Student: The target is the ferric uptake regulation protein.

Its sequence: MGKRNTKSKQLVLDILESEPCALCHEEFQNRLQENVDRATIYRILNSFCEDGIIHRIISDEGKQYFALCKPCDGKDHNHFHFRCLKCKKVKCMTEEINVNLPGDYQIAGVNAFVSGYCPNCKEKEK

The starting minibinder: HRYLRMLFLSELQALMSAVNVKEFDDKAEGKLAHKFFDVGERYAEIYKENGFSPQEVAEAYIIAVEMLDAFVDYARQ

Folding the sequences together gives this model.
């Protein structure tokens, strides 16, 4: 039976609550350097995912990002994540997306990863 | 690639088999955790290089955490 690390869990949760963007493991490491070691951060984030507190977002290269599960209006299988190609931030979009498939397909969930340029990262005029 | 996944699990099992459970303390746990995530990182790269999906690449870290936690619960009894 392992010990719960309540202080370290609170520190990780504080970071998640303070950030509007999804965060990768390195960002937790950088902010928690001397207070929570690397392995403990991995274990806490996995535990929060298992408990439904946060959800895991996996980039097209397999990099993991973590964000709080928002109490929205129901099923989460119709949402998407936006990665800015300039600043590399990943944001969980609150808008739902509609997927249109032939009538004999049954959709159980949608996990869309969208890339582009966020409002803070100016695109140059074409 | 079922074979690469079996090798990954075998490496993690070898790390657990080398642990002296009767002397398992916080220092030993931290050392094992470090080794687990080093193996996880290496196999994530191997998975990426061998055409595994992004989900499967991320799975290497998830499996490492879950196996470590299960072993720690066992060793701490």

Tutor: All structures and binding effects here come from computation rather than experiment.

Student: What do the binder edits E29F and V65M do together?

Tutor: They are expected to reduce affinity sharply. In the starting design, our baseline, Glu29 on helix 2 forms a salt bridge with target Arg43, while Val65 on helix 3 rests against target Tyr42, Arg43 and Asn46. The edited binder cannot be placed with confidence. The lost charge or the longer methionine could be responsible.

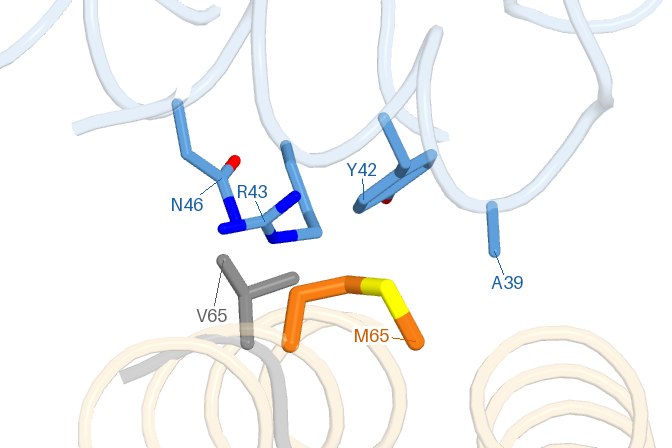
V65M beside target Ala39, Tyr42, Arg43 and Asn46, with the old side chain gray, the new one orange and target residues blue. Each close-up shows one of several predicted models, with close polar atoms joined by dashes; the text follows the consensus of the predictions, so the two can differ.

Student: What about A58S?

Tutor: Predicted binding is essentially unchanged, so the baseline stays. Ala58 on helix 3 sits against target Ile58 and Gln64. Serine keeps both contacts and adds side-chain and backbone hydrogen bonds to Gln64, which may only repay the cost of taking its hydroxyl out of water.

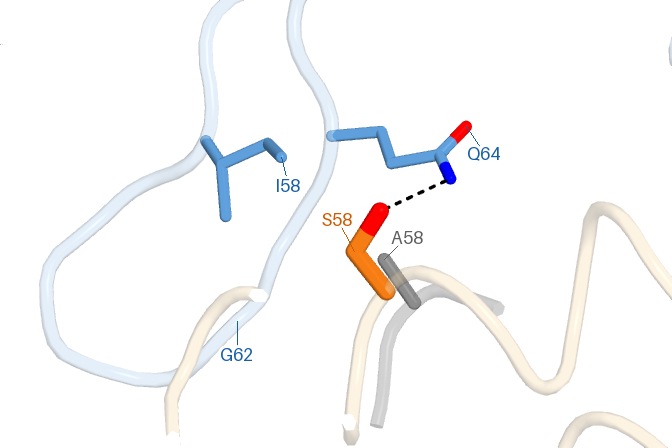
A58S with target Ile58, Gly62 and Gln64.

Student: And E29Q with Q77R?

Tutor: That design is far less likely to bind, by the model, and has no reliable placement. Binder Gln77, in a loop, has no lasting target contact to lose. Glutamine at 29 keeps glutamate's shape but drops the charge that pairs with target Arg43, making it the likelier cause, though this step does not separate the edits.

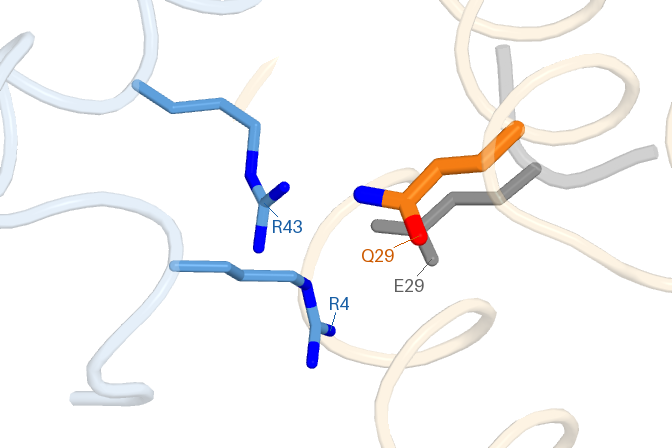
E29Q with target Arg4 and Arg43.

Student: How does E66Y fare?

Tutor: Expected affinity stays about level, and the edit is not kept. Glu66 on helix 3 lies near target Glu50, another negative charge. Tyrosine removes that pairing and only grazes Glu50, which suggests the repulsion costs little.

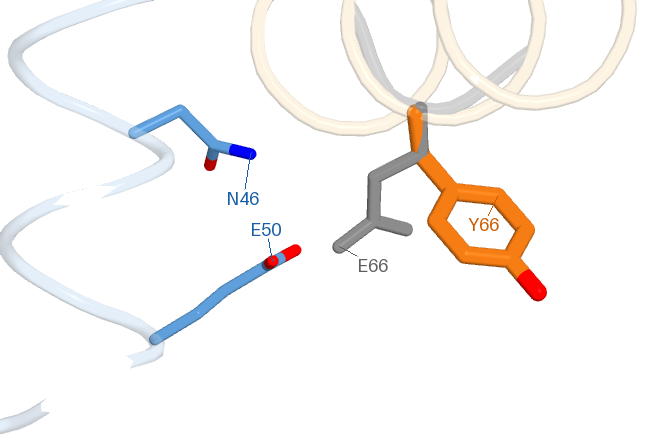
E66Y with target Asn46 and Glu50.

Student: What happens with D69P?

Tutor: Predicted binding is greatly reduced. Asp69 on helix 3 makes the other salt bridge to target Arg43, and with proline no convincing complex emerges. Proline lacks both the charge and the backbone NH that a helix uses for hydrogen bonding, so either loss may matter.

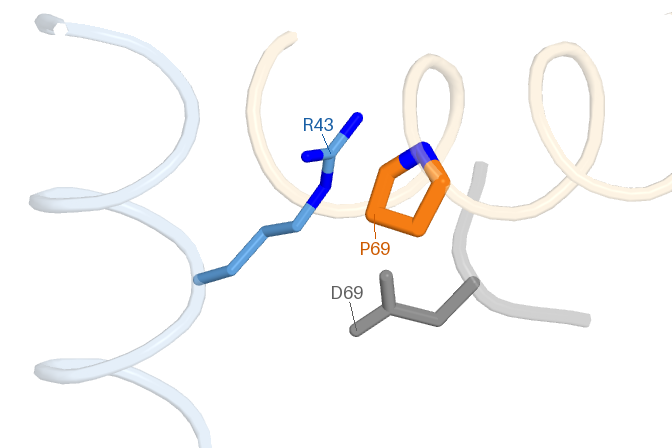
D69P with target Arg43.

Student: And Q55M?

Tutor: The model finds it about as likely to bind as the baseline, which stands. Gln55 on helix 3 only brushes target Ile58. Methionine settles against that hydrophobic side chain, but the added contact apparently contributes little.

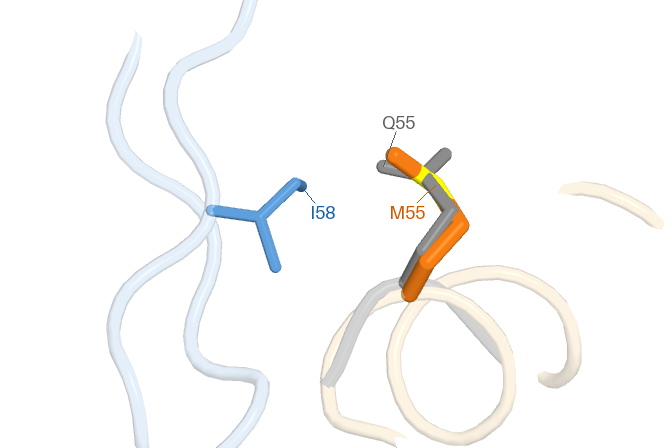
Q55M with target Ile58.

Student: What does V57H do?

Tutor: It is expected to reduce affinity. Val57 on helix 3 lies against Gly62 in a target loop, and with histidine the binder's position becomes uncertain. Glycine lets a neighbor come close to the backbone, perhaps too close for a larger, polar ring.

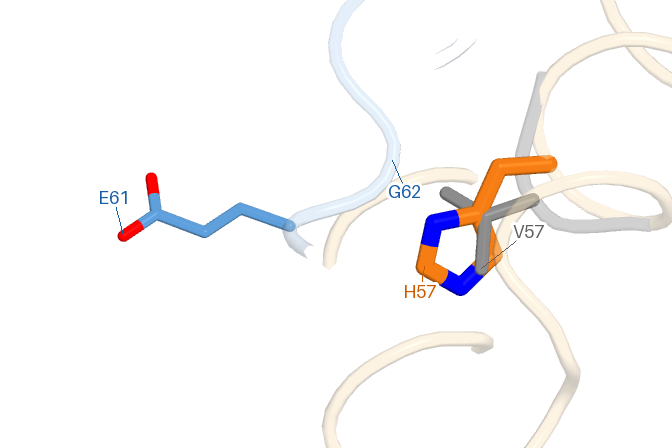
V57H with target Glu61 and Gly62.

Student: How about A33I plus R76M?

Tutor: Predicted binding falls steeply. Ala33 on helix 2 just reaches target Ala39, and Arg76 on helix 3 skims target Met1. The variant has no trustworthy bound structure. Isoleucine might crowd the interface, but such faint contacts do not explain the size of the loss.

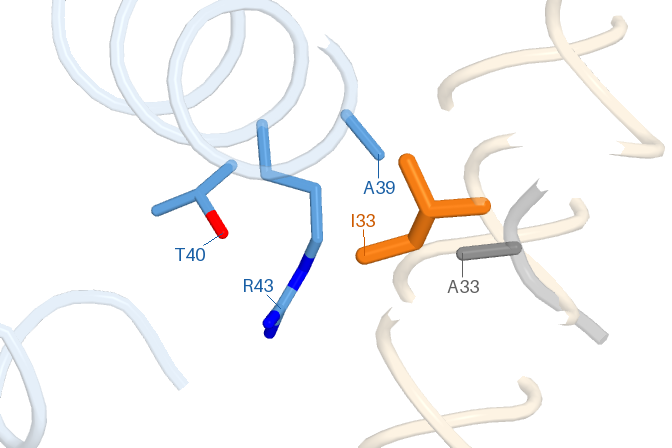
A33I with target Ala39, Thr40 and Arg43.

Student: What about A58Y?

Tutor: By the model, binding is much less likely. Alanine fits against target Ile58 and Gln64, whereas tyrosine leaves the docking unresolved. Since serine is tolerated, the problem is probably the ring's bulk.

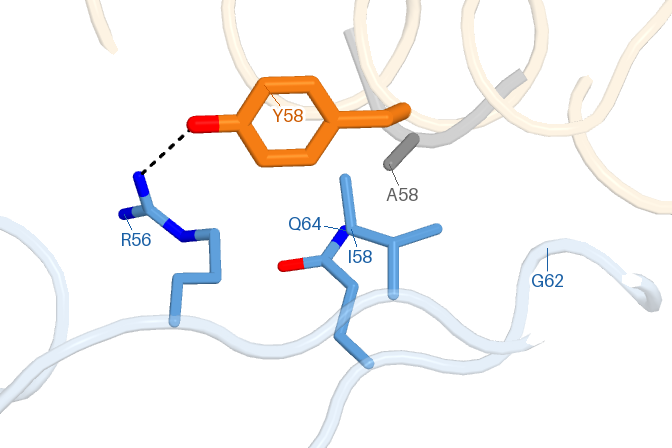
A58Y with target Arg56, Ile58, Gly62 and Gln64.

Student: And L7E?

Tutor: Predicted binding is improved, and this becomes the baseline. Position 7 is on binder helix 1, where neither leucine nor glutamate touches the target consistently, so its contacts do not explain the gain. An effect on the binder's fold or overall charge is possible.

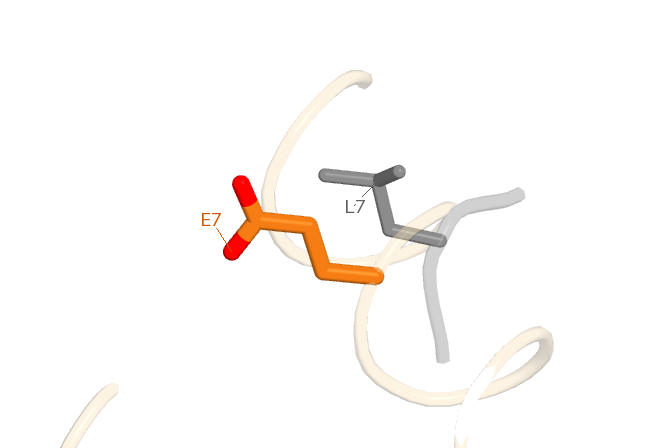
L7E, with no target residue near enough to be drawn.

Student: What comes of adding A58L and E66K?

Tutor: A large reduction in affinity is expected. In the baseline, binder Ala58 touches target Ile58 and Gln64, with a backbone hydrogen bond to the latter, and binder Glu66 remains near target Glu50. Lysine could in principle attract Glu50, yet no dependable complex forms. Crowding by leucine would fit the tyrosine result at 58, although lysine may contribute.

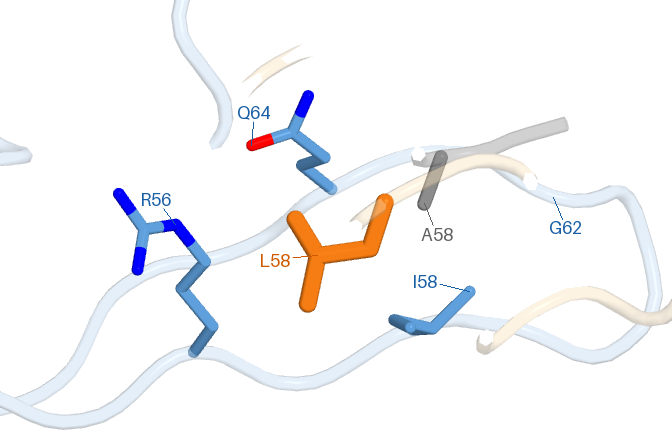
A58L with target Arg56, Ile58, Gly62 and Gln64.

Student: How do E41Q and V57Q fare?

Tutor: Predicted binding is reduced. Glu41 on helix 2 has a salt bridge to target Arg38 and a hydrogen bond to target Tyr42; glutamine offers only a hydrogen bond to Arg38. At 57, valine's contact with target Gly62 gives way to a light touch on Glu61 and Gly62. Binder Phe37 also trades target Arg43 for Arg38, and binder Ala58 loses its backbone hydrogen bond. Weaker charge pairing and looser packing are both plausible causes.

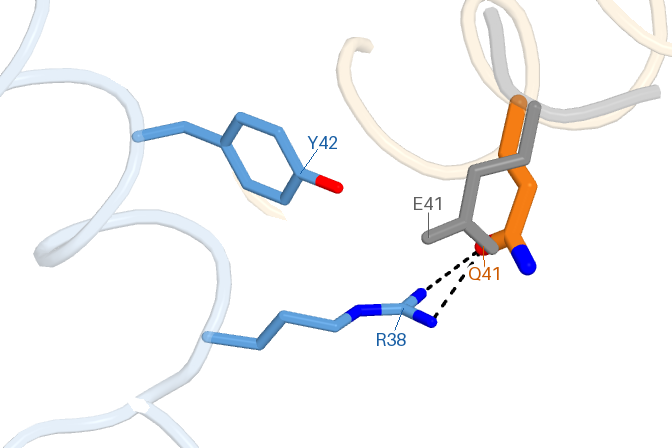
E41Q with target Arg38 and Tyr42.

Student: What about V57L alone?

Tutor: It makes binding less likely, by the model. Leucine still meets target Gly62, but the backbone hydrogen bond from binder Ala58 to target Gln64 disappears. As with histidine and glutamine, a side chain longer than valine may hold helix 3 off this loop.

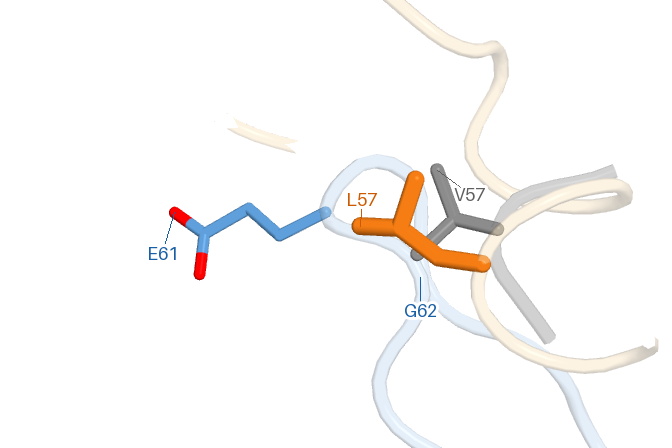
V57L with target Glu61 and Gly62.

Student: And F36M with F37V?

Tutor: The pair is expected to enhance affinity, and both edits join the baseline. On helix 2, position 36 has no stable target contact before or after. Phe37 lies against target Ala39, Tyr42 and Arg43, and valine keeps the first two. Binder Glu41 now presses against Tyr42, while binder Ala58 loses its backbone hydrogen bond, so that bond seems dispensable. The smaller valine may let the helix seat better, but Met36 could also help from within the binder.

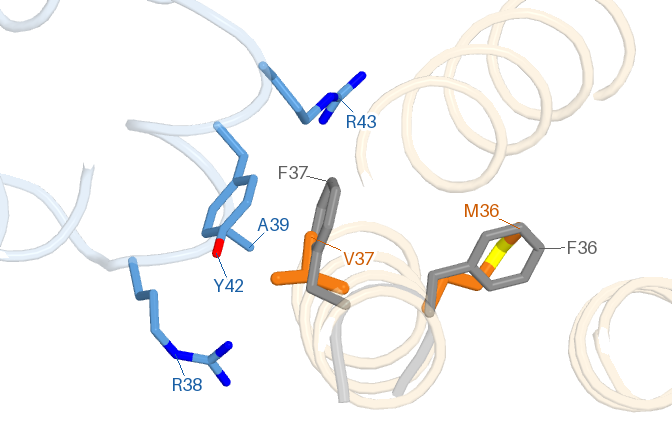
F37V and F36M with target Arg38, Ala39, Tyr42 and Arg43.

Student: What do E23D and G40A do?

Tutor: They leave predicted binding much the same and are not carried forward. Binder position 23 is in a loop and 40 is on helix 2. Neither engages the target steadily in either form, consistent with these modest edits having little effect.

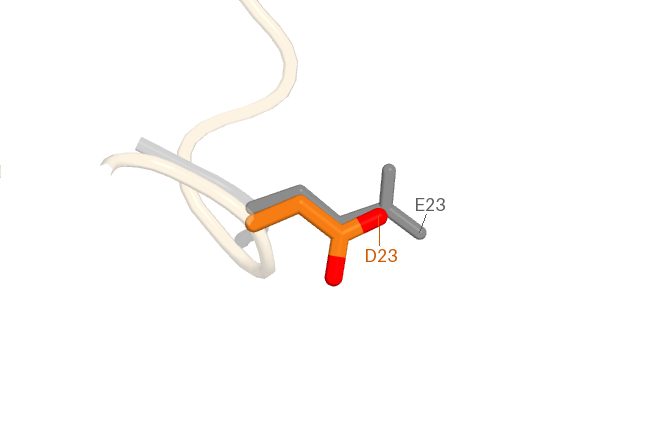
E23D, with no target residue close enough to show.

Student: How about Y61T?

Tutor: This design is more likely to bind, by the model, and the edit is kept. Tyr61 on helix 3 leans on target Tyr42. Threonine preserves that contact and adds a hydrogen bond to target Gln64. Binder Ala58 regains its backbone bond to Gln64, and binder Ile62 now touches it too. A short side chain bearing both a methyl and a hydroxyl appears to suit this partly aromatic, partly polar spot.

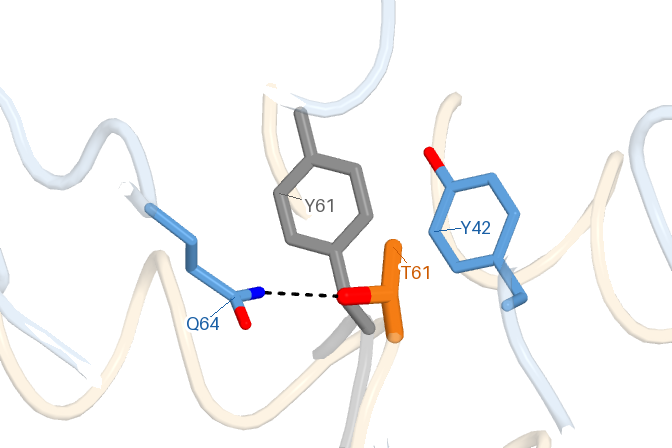
Y61T with target Tyr42 and Gln64.

Student: Which design is best overall?

Tutor: The one carrying L7E, F36M, F37V and Y61T, whose predicted binding is greatly improved over the start, with a confidently modelled interface.

Its sequence: HRYLRMEFLSELQALMSAVNVKEFDDKAEGKLAHKMVDVGERYAEIYKENGFSPQEVAEATIIAVEMLDAFVDYARQ

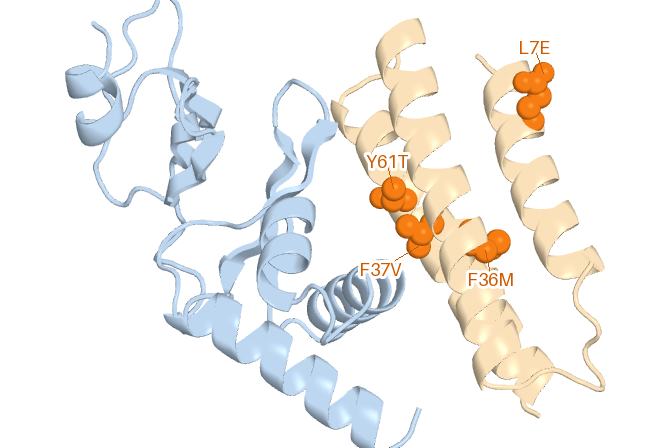
The whole final complex, with the target pale blue, the binder pale orange and side chains that differ from the start as orange spheres.

Student: So what does this target want from a binder?

Tutor: The predictions favor acidic side chains facing its arginines: binder Glu29 and Asp69 for target Arg43, and binder Asp38 and Glu41 for target Arg38. Alongside these, they favor compact packing, with binder Val37 and Val65 around target Tyr42. Toward the target's strands and loop, they prefer valine at binder position 57, alanine or serine at 58, and threonine at 61 to hydrogen bond with target Gln64. Glutamate at binder position 7 is favored too, for unclear reasons.

They argue against larger side chains at 57 and 58, proline at 69 and, on the weaker evidence of paired edits, removing the charge at 29 or 41. Extra packing at 55 or relief of the like charges at 66 brings no clear predicted gain.